# A nanobody against a carboxymuconolactone decarboxylase family protein

Our target is a carboxymuconolactone decarboxylase family protein from Desulfovibrionaceae: MLIIDHLTRENATGLVKDFYSRIPETIEIPAPMLVMSGSEGLFEKLAGTMSYFGAHESFEPYIPAAIRYIIASLKGYQACIDFNEKLLMAMGVDTEELKTLATDPLKSNFAPNERALLDFAKLAVTRPEEIDAETLEAIKAEGWKESDLVDAVYHAASVGATEVLTKTFSI

Our starting nanobody, numbered sequentially along its chain: QVQLVESGGGLVQSGDSLRLSCTASGRRIKYIFMGWYRQAPGKRRELVADISGAGTTNYADSVKGRFTISRDNTKDTVYLQMNSLKPEDTAVYYCNALVPGMGYDYWGKGTQVTVSS

Folding the sequences together gives this model.
Amino acid sequence: MLIIDHLTRENATGLVKDFYSRIPETIEIPAPMLVMSGSEGLFEKLAGTMSYFGAHESFEPYIPAAIRYIIASLKGYQACIDFNEKLLMAMGVDTEELKTLATDPLKSNFAPNERALLDFAKLAVTRPEEIDAETLEAIKAEGWKESDLVDAVYHAASVGATEVLTKTFSI
Amino acid sequence: QVQLVESGGGLVQSGDSLRLSCTASGRRIKYIFMGWYRQAPGKRRELVADISGAGTTNYADSVKGRFTISRDNTKDTVYLQMNSLKPEDTAVYYCNALVPGMGYDYWGKGTQVTVSS
Repeated sequence: MLIIDHLTRENATGLVKDFYSRIPETIEIPAPMLVMSGSEGLFEKLAGTMSYFGAHESFEPYIPAAIRYIIASLKGYQACIDFNEKLLMAMGVDTEELKTLATDPLKSNFAPNERALLDFAKLAVTRPEEIDAETLEAIKAEGWKESDLVDAVYHAASVGATEVLTKTFSI
Repeated sequence: QVQLVESGGGLVQSGDSLRLSCTASGRRIKYIFMGWYRQAPGKRRELVADISGAGTTNYADSVKGRFTISRDNTKDTVYLQMNSLKPEDTAVYYCNALVPGMGYDYWGKGTQVTVSS
């Protein structure tokens, strides 16, 4: 239960209402979005960031959700696991694929370059010190631009930020 | 990035049928929510029907039983079959593509449907 004032689907207006409307009605608004709705300025910038990932020129639509799902699974962040599981299932990813994705992205049914990107994002969050120039060149050889790698790592890291926000303002 | 082009609108009589098509380019629609919205003059744009990447459909109460949304992922096309059309269905119909949870969507330019009594 959140202990801070926030906007709901029912009382949101403007930008917050627009952003909430892009989450299927069958899926609850995630706690970090509710928390951030109490800061209109931050919410505006994060909505722009989510739009960037939604229109990402290199990522298939499921990639950002897959990144979040993998990282949430590593952290045991159940609310984030549940949210992204529902999004991925709504996109057509079945339950068995989700289990594989959570355990080992390299064994998933995604394309070979996508599996490499997802595993790279996982490595960046768990053991960033193991990433060197050789690692980066191997990922780029899969066809990823350096900006794609930055984007994937940033997005993966953001799961930790949303966990902190949620825990801080929840009982 | 994603461009949506609607077709199939026109002038028809009450009780007639029309089939709208919306073809996407720039991205495959396989994993994306696709939907139809409509806007009558002086009114807000309203949801008519949508279909998830998994194929789950949702309809506005005013069109249930008369309209059917479907998708052909091999052609990146979503359809709206509109049966038993009424004058109150007159509107510009817009195609929408939504990446769920990403805070972003795409809109077509719309196609006019006019139903005369």

## The site

Let's see how the binder sits. Its CDR1 reaches the target's His56, Pro61, Tyr62 and Met91, and sends Phe33 toward target Pro24 and Ala90. CDR2 forms backbone hydrogen bonds with that same Ala90. CDR3 lies between the target's Arg22 and its helix running from Met50 to Ala55.

Every structure and binding change we discuss is a computer prediction, not an observation. Each design is built on the best one so far, the template, and compared with it.

## Contacts across the binding loops

For our first design, A54L+L98F, we'd expect weaker binding than the template's. Binder Ala54 hydrogen-bonds through its backbone to target Ala90, and binder Leu98 rests against target Arg22. Both grow bulkier, and the model cannot place the variant reliably, so crowding is only a guess.

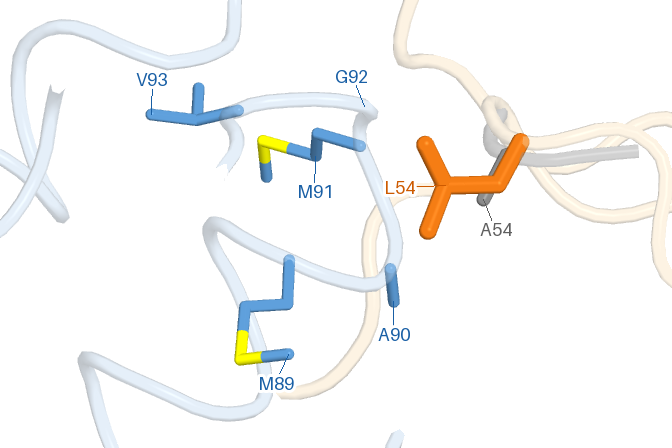
A54L laid onto the template's pose near target Met89 to Val93, with the old side chain gray, the new one orange and the target blue. The close-ups each come from a single predicted structure, whose polar contacts are dashed; the text goes by what most predictions agree on, which may be fewer bonds.

With I32W+G53M, predicted engagement of the target wanes. In the template, binder Ile32 touches target Pro61, and binder Gly53 makes a backbone hydrogen bond to target Ala90. Glycine allows a close approach that methionine might obstruct, but without a trustworthy structure, tryptophan is equally suspect.

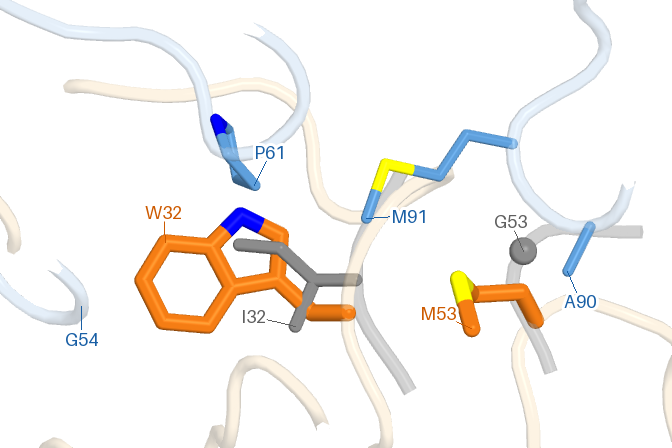
G53M and I32W with target Gly54, Pro61, Ala90 and Met91.

The computed binding verdict on F33Y+S52D is steady. Binder Tyr33 keeps phenylalanine's packing against target Pro24 and Ala90, while binder Asp52 leans on Ala90, which serine only grazed. The ring survives, and the added hydroxyl and charge bring no evident net benefit. We keep the template.

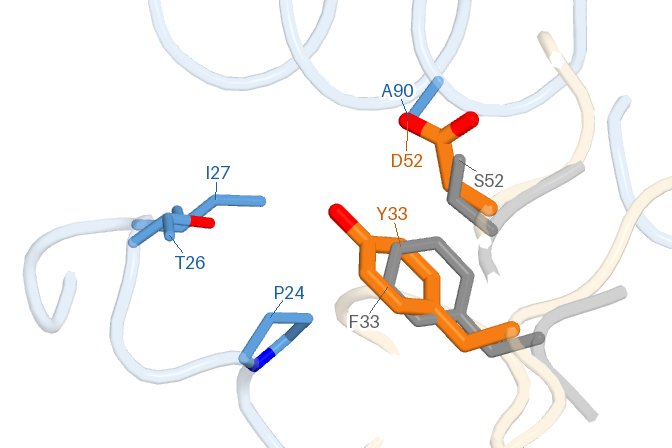
F33Y and S52D with target Pro24, Thr26, Ile27 and Ala90.

We'd expect R27Y+F33V to bind less well than the template. It removes binder Arg27, which hydrogen-bonds to the backbone of target His56, and the ring that covers target Pro24 and Ala90. No dependable arrangement emerges, and either loss could be responsible.

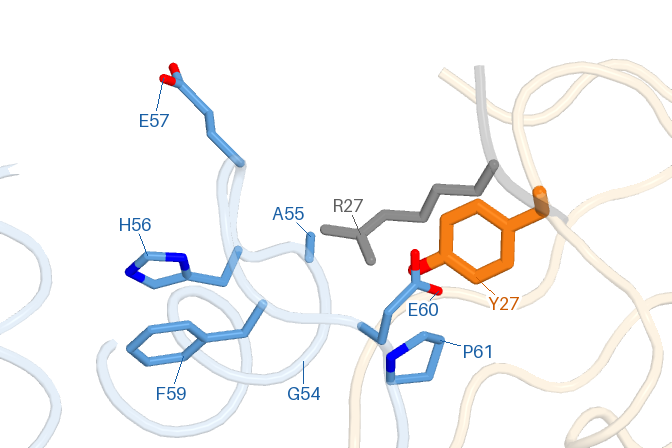
R27Y with the target's stretch from Gly54 to Pro61.

Modelled engagement also falls with K30E+L98T. Binder Lys30 only brushes target Met91, while binder Leu98 packs against target Arg22. We reverse a charge and shorten a hydrophobic side chain together, and the uncertain placement leaves their effects unresolved.

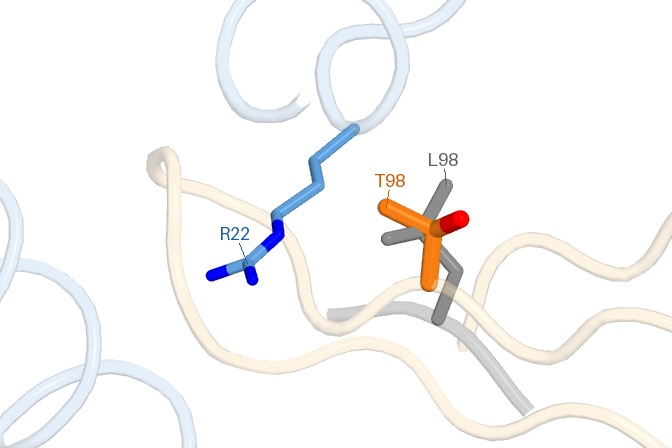
L98T beside target Arg22.

## CDR3 and the helix from Met50 to Ala55

For V99T+G103T, the predicted verdict is that binding worsens. Binder Val99 sits against target Pro61, and the backbone of binder Gly103 hydrogen-bonds to target Arg22 and Ser51. Threonine branches close to the backbone and might disturb that geometry, though there is no reliable complex to check.

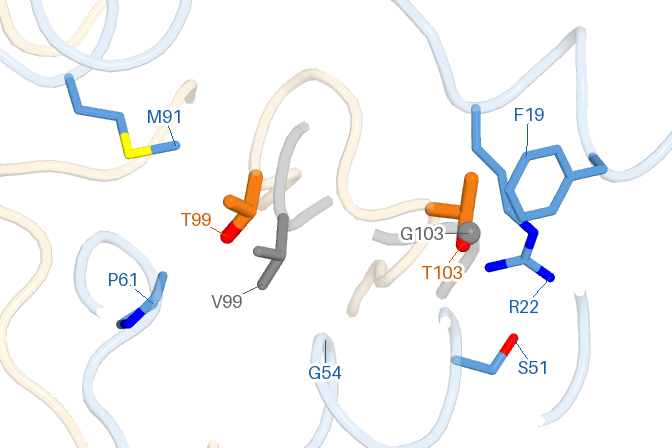
G103T and V99T with target Phe19, Arg22, Ser51, Gly54, Pro61 and Met91.

For I32H+M102Q, we'd expect stronger binding than the template's. Binder His32 takes over the packing on target Pro61. Binder Gln102 keeps methionine's backbone bond to target Ser51 and its contacts with Gly54 and Pro64, but gives up those with Met50 and Phe53. Elsewhere, binder Tyr31 gains target Pro61, and binder Tyr104 gains target Gly54. Perhaps the loops settle better, though we can't credit either substitution alone. This becomes our template.

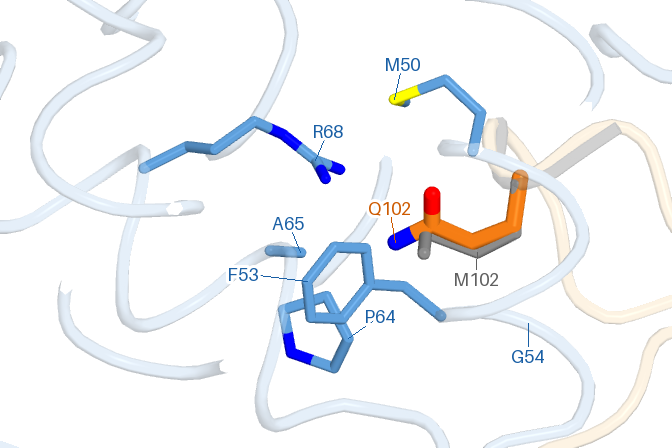
M102Q with target Met50, Phe53, Gly54, Pro64, Ala65 and Arg68.

Predicted engagement intensifies with S52T+Y104K. Binder Thr52, like serine, hardly reaches target Ala90. Binder Lys104 lies along target Gly54 and Ala55, presumably using its hydrocarbon stem, and drops tyrosine's contact with Ser51. New packing joins binder Ala54 to target Ala90 and binder Val99 to target Gly54, so the benefit may be indirect. Both substitutions go forward.

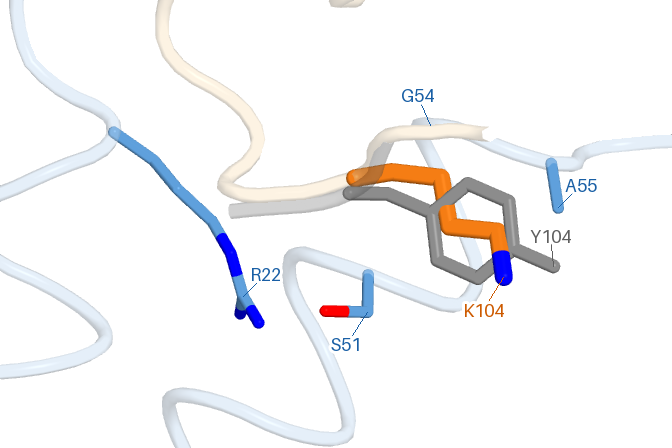
Y104K with target Arg22, Ser51, Gly54 and Ala55.

The computed verdict on Y31M+G101P is much poorer binding. Binder Tyr31 spans target Pro61, Tyr62 and Met91, whereas binder Gly101 just skims target Met50, Arg68 and Leu87. The model finds no convincing fit. Losing a broad ring could explain that, as could forcing proline into a flexible loop.

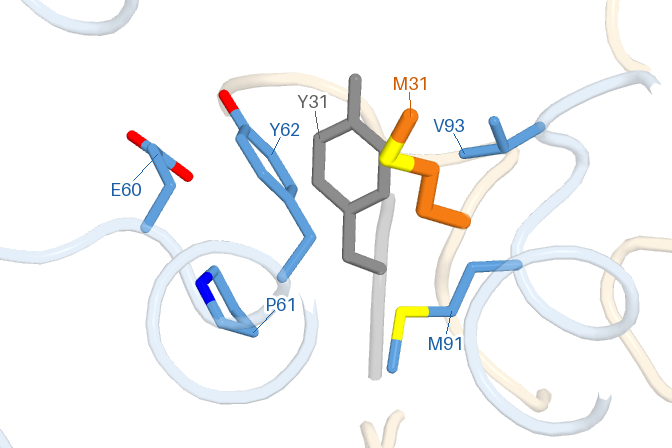
Y31M with target Glu60, Pro61, Tyr62, Met91 and Val93.

## CDR3 between Pro24, Pro61 and Met91

We'd expect V99F+P100S to bind far more weakly than the template. Binder Val99 packs against target Gly54, and binder Pro100 against target Met91. Phenylalanine may be too large, or serine too polar and flexible; the variant's position is too uncertain to tell.

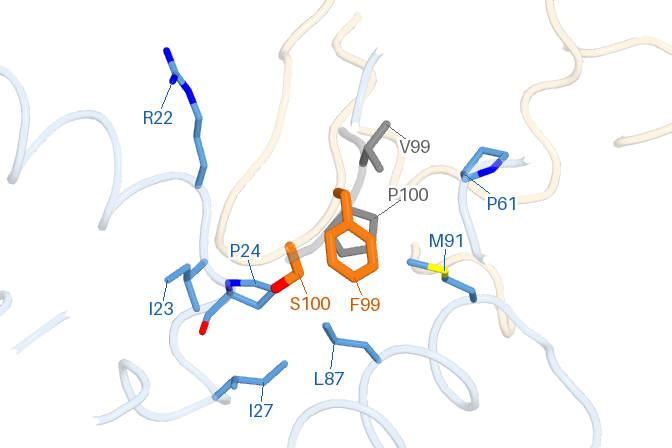
V99F and P100S laid onto the template's pose near target Arg22, Pro24, Pro61, Leu87 and Met91.

With P100A+G103W, modelled engagement rises sharply. Binder Ala100 only grazes target Leu87 and Met91, loosening proline's contact. At binder position 103, the backbone bonds to target Arg22 and Ser51 give way to tryptophan packing against Phe19, Ile23, Pro24, Ile27 and Phe83. Burying a large ring in that hydrophobic pocket is the likeliest explanation, and one that the smaller, polar threonine could not offer. Alanine may help the loop adjust.

The neighbours shift too. Binder Phe33 trades target Pro24 for Met91, and binder Leu98 trades target Arg22 for Pro24. Binder Thr52 gains a hydrogen bond to target Ala90's backbone, while binder Gln102 loses its bond to target Ser51. This is our new template.

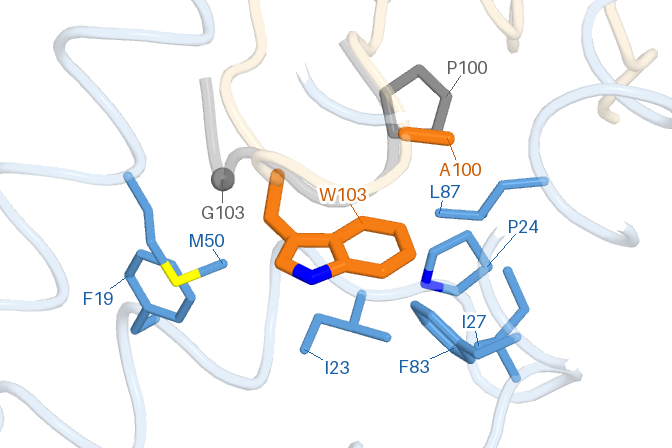
G103W and P100A with target Phe19, Ile23, Pro24, Ile27, Met50, Phe83 and Leu87.

For V99A+A100I, the predicted verdict is a large drop in binding. Binder Ala99 keeps target Gly54 but loses Pro61, while binder Ile100 now packs against target Pro24, Ile27 and Leu87. Binder Trp103 adds contacts with target Arg22 and Met33, and binder Asp105 forms a salt bridge with Arg22. Yet binder Phe33 leaves target Met91, and binder Thr52 and Gln102 lose hydrogen bonds to the backbones of target Ala90 and Met50, respectively. The new contacts apparently come at the expense of the overall fit.

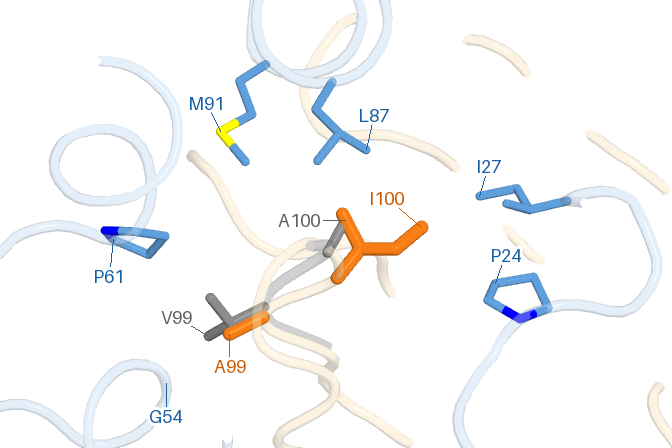
A100I and V99A with target Pro24, Ile27, Gly54, Pro61, Leu87 and Met91.

## The contacts at Ala90, Gly54 and Arg22

For F33I+Y106W, we'd expect binding well below the template's. Binder Phe33 covers target Ala90 and Met91, while binder Tyr106 is barely in reach of target Gly54 and Ala55. We get no credible complex. Both designs that remove the ring at binder position 33 fare poorly, although each carries another substitution.

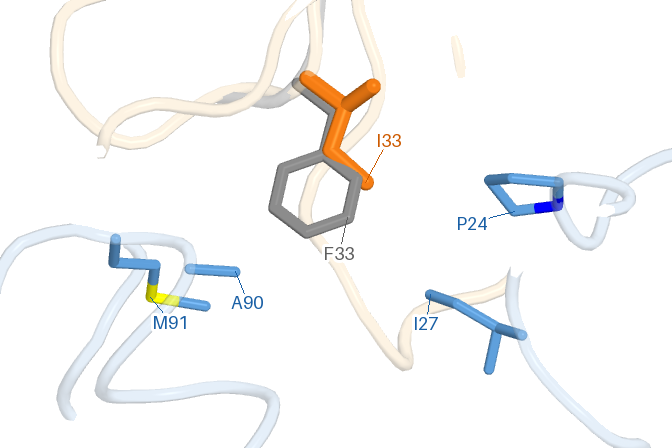
F33I with target Pro24, Ile27, Ala90 and Met91.

Predicted engagement stays about the same with V99T+K104Y. Binder Thr99 preserves valine's packing on target Gly54 and Pro61 and adds a hydrogen bond to Gly54's backbone. Binder Tyr104 covers target Ser51, Gly54 and Ala55, as lysine does in this template. Binder Gln1 and Trp103 also gain hydrogen bonds, to target Ala55 and Arg22 respectively. Such bonds may merely replace ones made with water. The template stays.

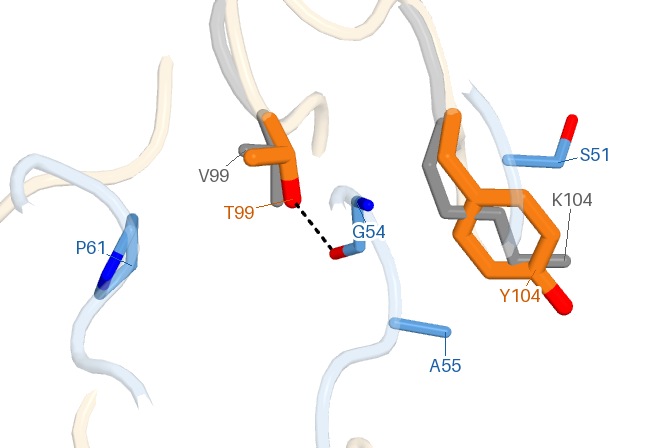
K104Y and V99T with target Ser51, Gly54, Ala55 and Pro61.

The computed verdict on D105E+Y106N is that binding worsens greatly. Binder Asp105 rests against target Arg22, and binder Tyr106 lies at the fringe of target Gly54 and Ala55. Glutamate keeps the charge, yet the model cannot settle on a placement. These modest contacts don't explain so large a fall.

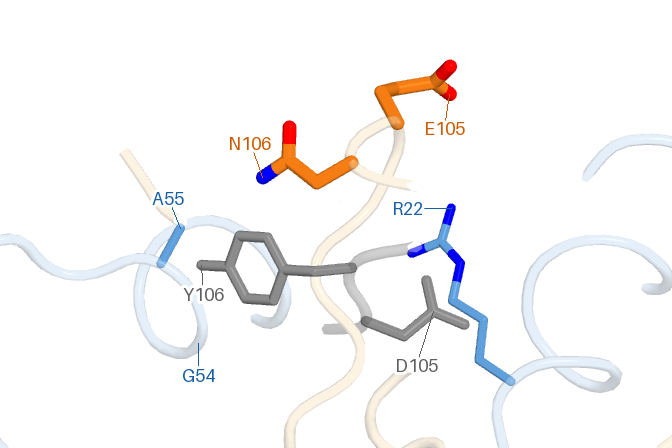
D105E and Y106N laid onto the template's pose near target Arg22, Gly54 and Ala55.

We'd expect T52Y+V99T to bind far less well than the template. Binder Thr52 both packs against and hydrogen-bonds to target Ala90, while binder Val99 meets target Gly54 and Pro61. There is no reliable structure to inspect. Since Thr99 is tolerated alongside K104Y, suspicion falls on a bulky tyrosine at position 52.

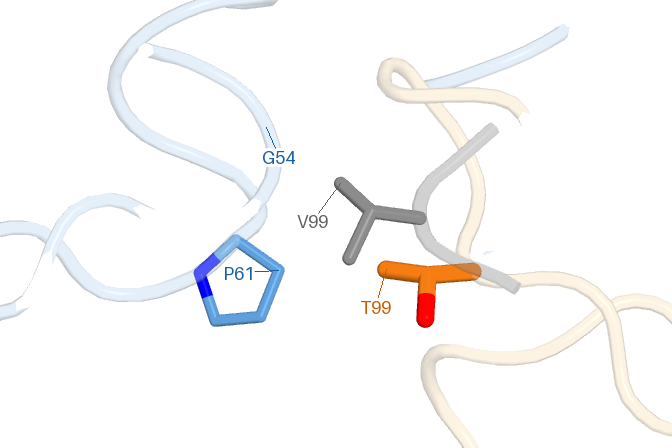
V99T with target Gly54 and Pro61.

## The whole interface

Our best design carries I32H+S52T+P100A+M102Q+G103W+Y104K. Its interface is modelled with confidence, and it is predicted to bind far better than the starting nanobody.

Here is its sequence: QVQLVESGGGLVQSGDSLRLSCTASGRRIKYHFMGWYRQAPGKRRELVADITGAGTTNYADSVKGRFTISRDNTKDTVYLQMNSLKPEDTAVYYCNALVAGQWKDYWGKGTQVTVSS

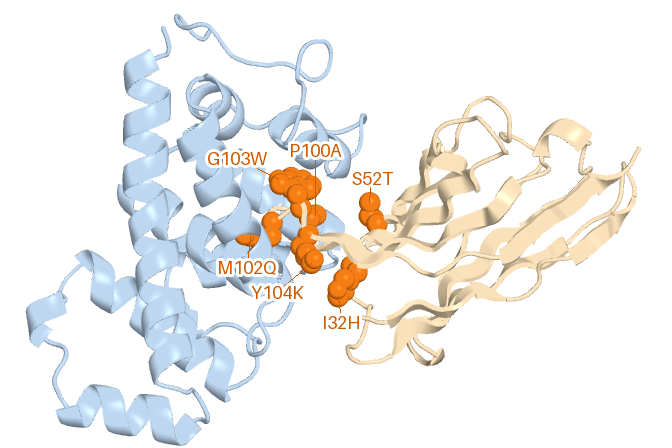
The final complex, with the target pale blue, the binder pale orange and the side chains that differ from the start as orange spheres.

So what does this target want? The predictions favor a large aromatic at binder position 103, filling the pocket of target Phe19, Ile23, Pro24, Ile27 and Phe83, with a small alanine at binder position 100. They favor rings at binder positions 31 and 33, over target Pro61, Tyr62, Ala90 and Met91, and compact residues at binder positions 52 to 54, hydrogen-bonded to target Ala90.

Polar groups appear to suit binder Arg27, which reaches the backbones of target His56 and Phe59, and binder Gln102, which ends up hydrogen-bonded to target Arg68 and Met50's backbone. Binder His32 and a valine-sized residue at 99 cover target Pro61, while lysine or tyrosine at binder position 104 can lie along target Ser51 to Ala55.

The predictions argue against added bulk in CDR2 or at binder positions 98 to 100, against losing those CDR1 rings, and against disturbing binder Asp105 and Tyr106. Because every design pairs two substitutions, these preferences remain inferences about individual positions.